Student: The target is the bacterial arsenate-mycothiol transferase ArsC2, and the design is a 94-residue minibinder.

Target: MLKVLFLCTGNSCRSQMAEGWARHLKSDQIEAYSAGIETHGLNPSAVAVMAEAGVDISGQRSQHVDELKDVGLDVVVTVCDNAAESCPVFPGSARVVHHPFDDPPKLAREAAGEGASEEEQLAPYRRVRDEIRDYVAALPAALSVASEAE

Starting binder: SGRVVRELARALVRGEMTEEEFAELLRAPYPISPINAYFLKKAWEAHRESGGRDREAARLIRRILRAMAERSPRAARKMREFLRRWRRRYRRRQ

Predicted complex (target, then binder):
């Protein structure tokens, strides 16, 4: 069982969706975790759009990465927003992979500023939900093609 | 760029940089992820608290600075500019 952490700054949306998809699709191969460096609580829109796809993440919680210090993680996937360039680094021996997704709360706020309804503001959440699903569905095999330099 | 990483890492590892100077380093308009910034700060604090003995923290400092410099020419330029200013300040207090 491969121990995988999905890491994002706030652990409220993208990493929570990734944990949810991994538990739903890959529970026989992956022991999934998510965490952040600033805990902001579970995003209600993320819960809603995951439920639309048949995945209940309402019982997941936002947690700080330090809470996982004793979990022998094998892989850390940073799912931070793709606008920030970085080569992610994580303490310890876990392999680090960077696979960024767009920021749904940010996109929803931008859409709201352009007059989008509350329902229309869910579109970025749904798009990213599905992109994360497709990525997670390819795990753990997709991790084999990631460069060691990353 | 390898030179700027080595010199900044040395400044951090040898305890030559003040907390205020370190905070200035983190505030520069670098394209650094908040996660990497968090671990750079934690590694620096752990290394200092160990009296310079935490070899894992020192390695992490170097890895993060290298990642900053190698992924963005703009970040490397800003790191060099910071290093030039910092060296003047450091020399004055010697």
């Amino acid at each position: 069982m491969l121990k995988v952490l999905f890491l994002c700054t706030g652990n409220s949306c993208r990493s929570q969706m990734a944990e949810g998809w991994a538990r739903h699709l890959k529970s026989d191969q992956i022991e999934a975790y998510s965490a952040g460096i600033e805990t902001h609580g579970l995003n209600p829109s993320a819960v809603a759009v995951m439920a639309e796809a048949g995945v209940d993440i309402s019982g997941q919680r936002s947690q700080h990465v330090d809470e996982l210090k004793d979990v022998g993680l094998d892989v850390v996937v940073t799912v931070c927003d793709n606008a920030a360039e970085s080569c992610p680094v994580f303490p310890g021996s876990a392999r680090v992979v960077h696979h960024p997704f767009d920021d749904p709360p940010k996109l929803a706020r931008e859409a709201a500023g352009e007059g989008a309804s509350e329902e229309e503001q869910l579109a970025p959440y749904r798009r990213v939900r599905d992109e994360i699903r497709d990525y997670v569905a390819a795990l753990p095999a997709a991790l084999s093609v990631a460069s060691e330099a990353e | 760029s390898g030179r700027v990483v080595r010199e900044l890492a040395r400044a951090l590892v040898r305890g030559e940089m003040t907390e205020e100077e370190f905070a200035e380093l983190l505030r520069a308009p670098y394209p650094i992820s908040p996660i990497n910034a968090y671990f750079l700060k934690k590694a620096w604090e752990a290394h200092r608290e160990s009296g310079g003995r935490d070899r894992e923290a020192a390695r992490l400092i170097r890895r993060i600075l290298r990642a900053m410099a190698e992924r963005s020419p703009r970040a490397a330029r800003k790191m060099r500019e910071f290093l030039r200013r910092w060296r003047r300040r450091y020399r004055r207090r010697q």

Where do they meet?

Tutor: The binder's third and fourth helices cover the target's loop from Glu85 to Pro91, along with Leu7, Cys8, Ile37 and His64 to Asp66. All structures and binding effects here are computed, not measured.

Student: Binder Asn36, in helix 3, hydrogen-bonds to the backbone of target Cys87 and Val89. What happens to binding with N36H?

Tutor: It probably deteriorates sharply. His36 bonds to the backbone of target Ser86 instead, and new contacts elsewhere don't compensate. A rigid ring may fit this loop less well than an amide.

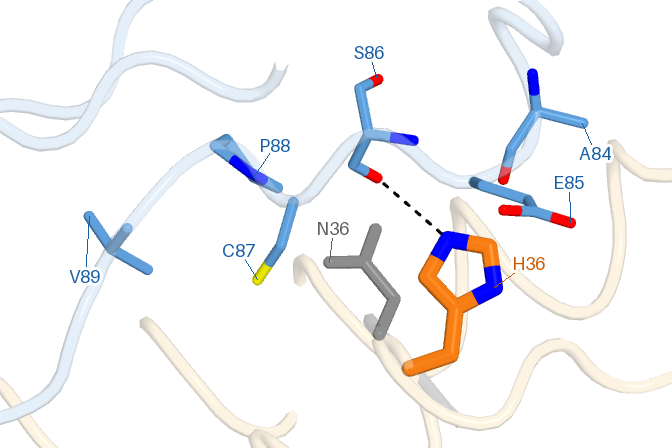
N36H near target Ser86, Cys87 and Val89, with the old side chain gray, the new one orange and target residues blue. Throughout, dashed lines are the polar contacts of just the one model drawn; the discussion ignores those that don't recur across predictions.

Student: Binder Glu21, in helix 2, has no steady target contact. Does E21D favour or disfavour binding?

Tutor: Neither, by prediction. Asp21 keeps the charge and also stays clear of the target, so the starting design stands.

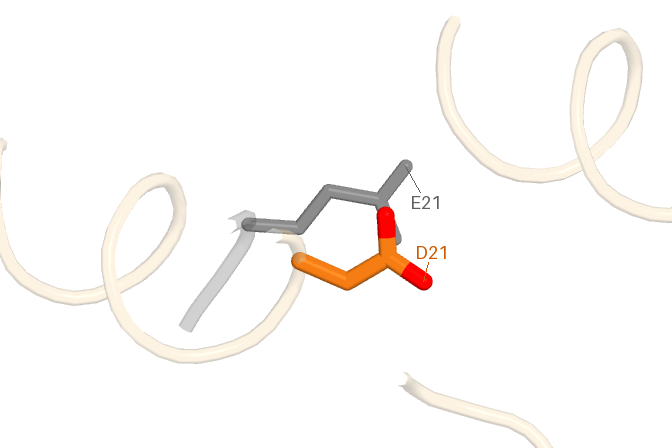
E21D, with no target residue close enough to draw.

Student: Binder Phe39 rests against target Val65, Phe90 and Pro91, and Leu60, in helix 4, against Val89 and Pro91. Does F39M with L60R enhance affinity?

Tutor: No, predicted affinity is greatly diminished, and no reliable bound arrangement emerges. Losing a ring and adding a charge could each spoil this hydrophobic patch, but their effects can't be separated.

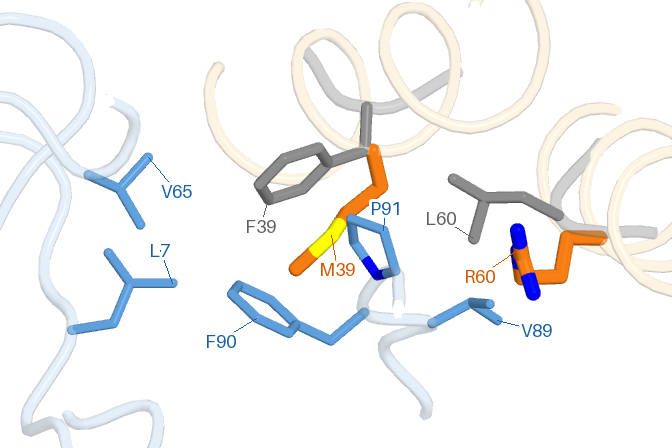
F39M and L60R near target Val65, Val89, Phe90 and Pro91.

Student: Binder Arg71, in helix 4, forms a salt bridge with target Glu85 and touches Ser86 and Cys87. Does R71Q disrupt association?

Tutor: No, predicted association is essentially unaffected, and the edit isn't kept. Gln71 touches only Ser86, suggesting the salt bridge contributes little.

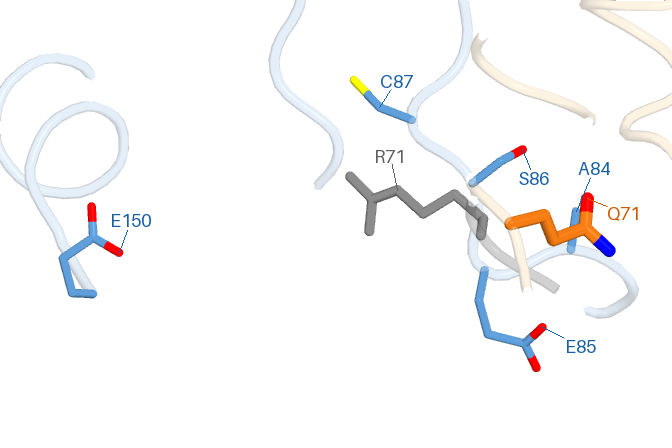
R71Q near target Glu85, Ser86 and Cys87.

Student: How would you describe the impact of R71A, replacing that same arginine?

Tutor: Positive, most likely, and this becomes the best design so far. Ala71 sits against target Glu85 and Ser86. Binder Pro31 now reaches Glu85, while Asn36 adds a hydrogen bond to Ser86 and contact with Pro88. A short side chain may let the loop settle closer than arginine or glutamine allows.

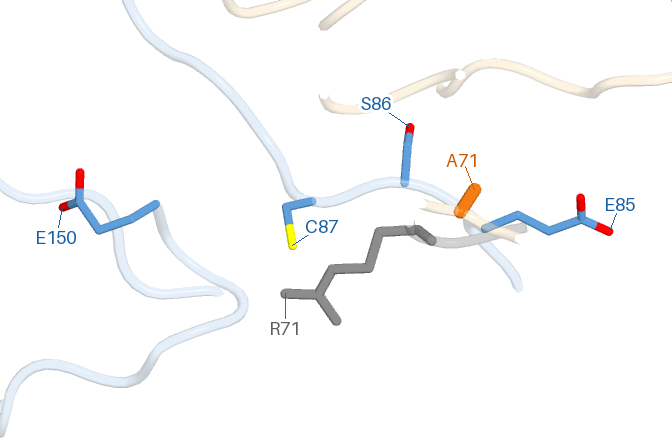
R71A near target Glu85, Ser86 and Cys87.

Student: Binder Ala28, in helix 2, makes no lasting target contact. Is A28L worse at binding than the best design so far?

Tutor: No, they're predicted to be comparable. Leu28 finds no partner on the target either, so alanine stays.

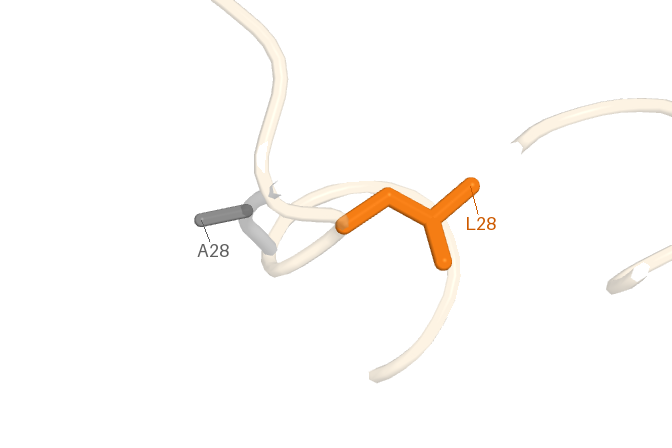
A28L, with the old binder laid onto the new pose and no target residue close enough to draw.

Student: Binder Asn36 now engages target Ser86 through Val89, while Trp44, in the same helix, has no steady contact. What happens with N36Q plus W44F?

Tutor: Binding probably deteriorates. Gln36 only grazes target Cys87, Phe44 stays off the interface, and binder Ala71 loses its contacts. The missing hydrogen bonds may explain it, though either edit could be responsible.

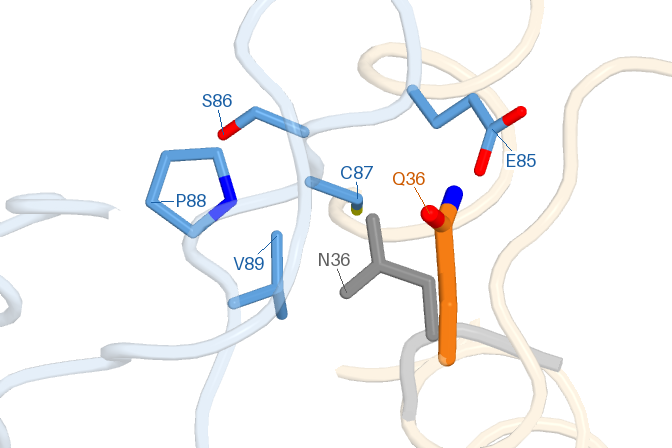
N36Q near target Ser86, Cys87, Pro88 and Val89.

Student: Binder Ile35, in helix 3, nestles against target Leu7 and Cys8. Does I35Y favour or disfavour binding?

Tutor: It is expected to disfavour binding. Tyr35 hydrogen-bonds to the backbone of target Leu7 and adds contacts with Ile37, Thr78 and Pro88, yet binder Phe39 loses target Val65. The larger ring may displace its neighbours.

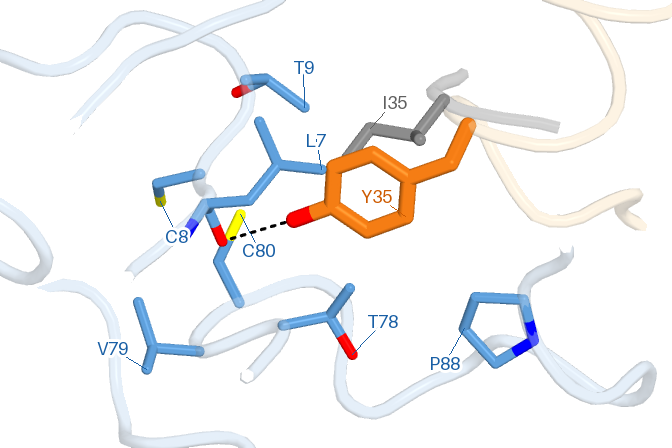
I35Y near target Leu7, Cys8, Thr78 and Pro88.

Student: Does I35W, replacing the same isoleucine, enhance affinity over the best design so far?

Tutor: No, modelled affinity is much diminished. Trp35 touches target Leu7, Cys8 and Ile37, but binder Asn36 loses its bond to Ser86. Bulk again seems the likely problem.

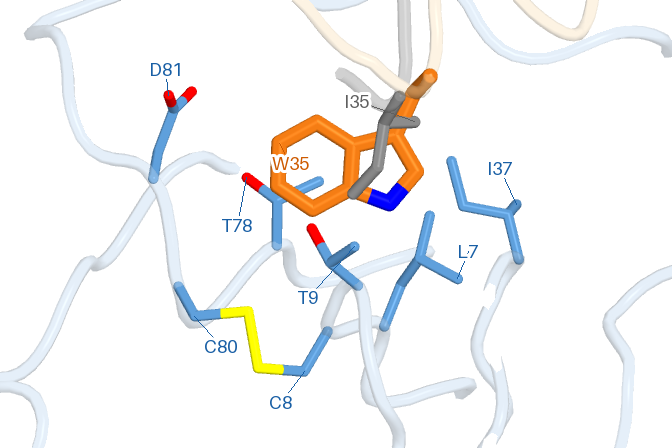
I35W near target Leu7, Cys8 and Ile37.

Student: Binder Pro29, in helix 2, has no steady contact, and Asn36 still bonds to the target's loop. Does P29M with N36Q disrupt association?

Tutor: No, predicted association is strongly promoted, and both edits join R71A in the best design so far. Gln36 hydrogen-bonds to the backbone of target Val89, bonds through its own backbone to Glu85, and touches Pro88. Binder Tyr30 gains a hydrogen bond to target Glu38, and the backbone of Ile32 gains one to Asn82.

Met29 stays off the target, but removing proline may let this stretch rearrange. Since N36Q fares poorly alongside W44F, neither edit can take the credit alone.

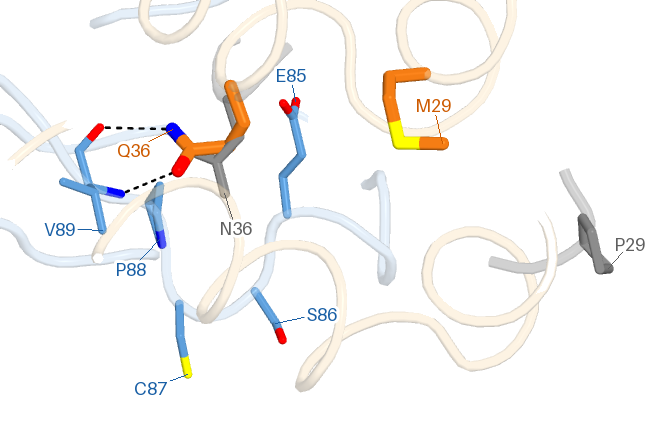
N36Q and P29M, with target Glu85, Pro88 and Val89.

Student: Binder Tyr38 lies against target Ile37 and His64 and hydrogen-bonds to Asp66, while Phe39 covers Val65, Phe90 and Pro91. What is the impact of Y38H with F39R?

Tutor: Strongly negative, most likely, and the binder can't be placed with confidence. Histidine may fall short of Asp66, and arginine would bring charge into a greasy patch; either could be to blame.

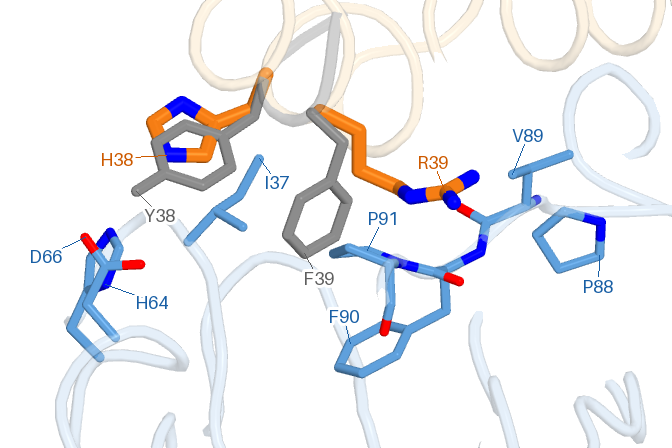
Y38H and F39R, laid onto the earlier design's pose, near target Ile37, His64, Asp66, Phe90 and Pro91.

Student: Binder Ile35 now touches target Leu7, Cys8, Ile37 and Glu85, bonding to the last through its backbone. Lys42 just brushes target Asp66. Is I35W with K42R worse at binding?

Tutor: Yes, far worse in the prediction. Arg42 forms a salt bridge with Asp66, and Trp35 spreads to target Thr9, Gly36, Val65 and Cys87 but loses Glu85. Tryptophan is the likelier cause, given its result alone.

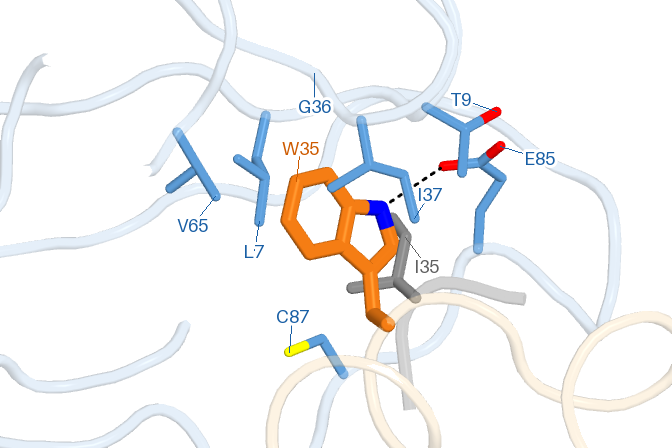
I35W near target Leu7, Thr9, Ile37, Val65 and Glu85.

Student: In helix 4, binder Glu56 has no steady contact, and Ala71 now rests on target Ala84. What happens with E56K plus A71G?

Tutor: Binding probably deteriorates severely. Lys56 stays off the target, Gly71 only skims target Ala84 and Ser86, and the backbone bonds from binder Ile32 and Gln36 to Asn82 and Glu85 disappear. Glycine may loosen the helix, though the charge reversal could also matter.

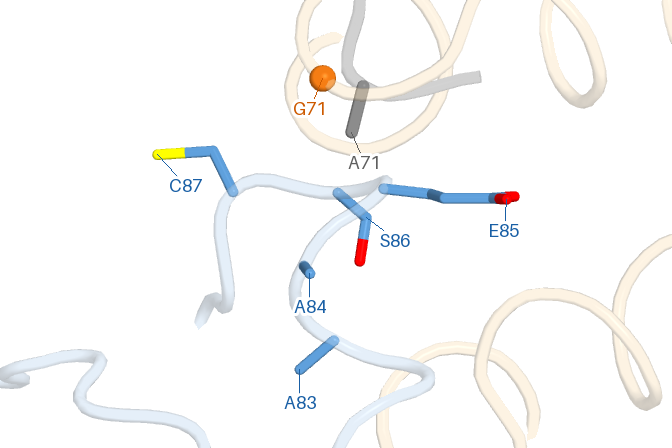
A71G near target Ala84 and Ser86.

Student: Binder Tyr30 touches target Ile37 and hydrogen-bonds to Glu38, while Ser33, in a loop, contacts Glu85. Does Y30D with S33R favour or disfavour binding?

Tutor: It is predicted to disfavour binding heavily. Asp30 puts a negative charge beside Glu38. Arg33 forms a salt bridge with target Asp81, but binder Ile35 and Gln36 lose their backbone bonds to Glu85. Repulsion and crowding may both contribute.

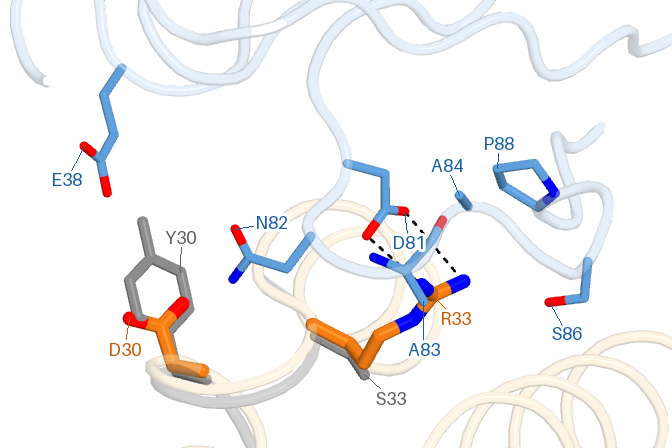
Y30D and S33R near target Glu38, Asp81 and Ala83.

Student: Binder Phe39 still covers target Val65, Phe90 and Pro91. Does F39W enhance affinity?

Tutor: No, computed affinity is greatly diminished. Trp39 keeps Phe90 and Pro91 but loses Val65, and the backbone bonds to target Glu85 vanish too. The bigger ring probably shifts helix 3.

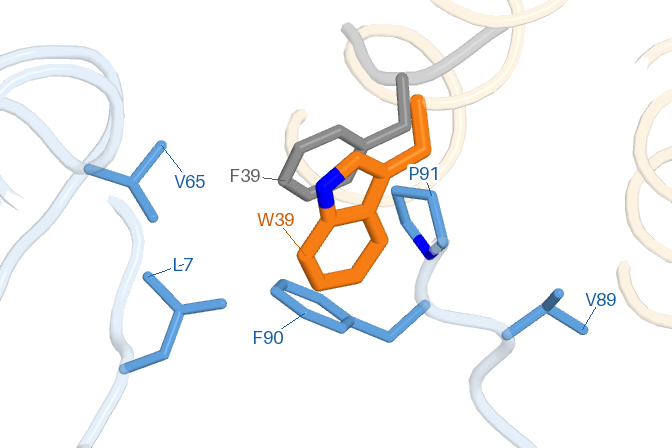
F39W near target Val65, Phe90 and Pro91.

Student: Which design is best overall?

Tutor: The one carrying P29M, N36Q and R71A, predicted to bind far better than the start, with a confidently modelled interface.

Final binder: SGRVVRELARALVRGEMTEEEFAELLRAMYPISPIQAYFLKKAWEAHRESGGRDREAARLIRRILRAMAEASPRAARKMREFLRRWRRRYRRRQ

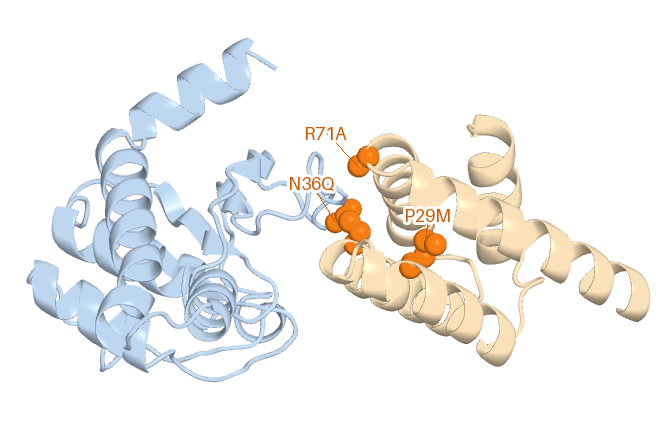
The final complex, with the target pale blue, the binder pale orange and side chains that differ from the start as orange spheres.

Student: What does this target want from a binder?

Tutor: The predictions favour a snug hydrophobic core: binder Ile35 against target Leu7 and Cys8, Phe39 against Val65, Phe90 and Pro91, and Leu60 and Ile64 along Pro91 and Val89. Around it, they favour an amide at binder position 36 bonding to the loop's backbone, best as glutamine paired with Met29, and a small alanine at 71. Binder Tyr30 and Tyr38 supply hydrogen bonds to target Glu38 and Asp66, though neither is changed alone.

They disfavour larger rings at binder positions 35 and 39 and histidine at 36. Paired edits also caution against charge in the hydrophobic patch, an acid beside target Glu38, and glycine at 71. Extra contacts and salt bridges appear to count for less than a close fit along the target's loop.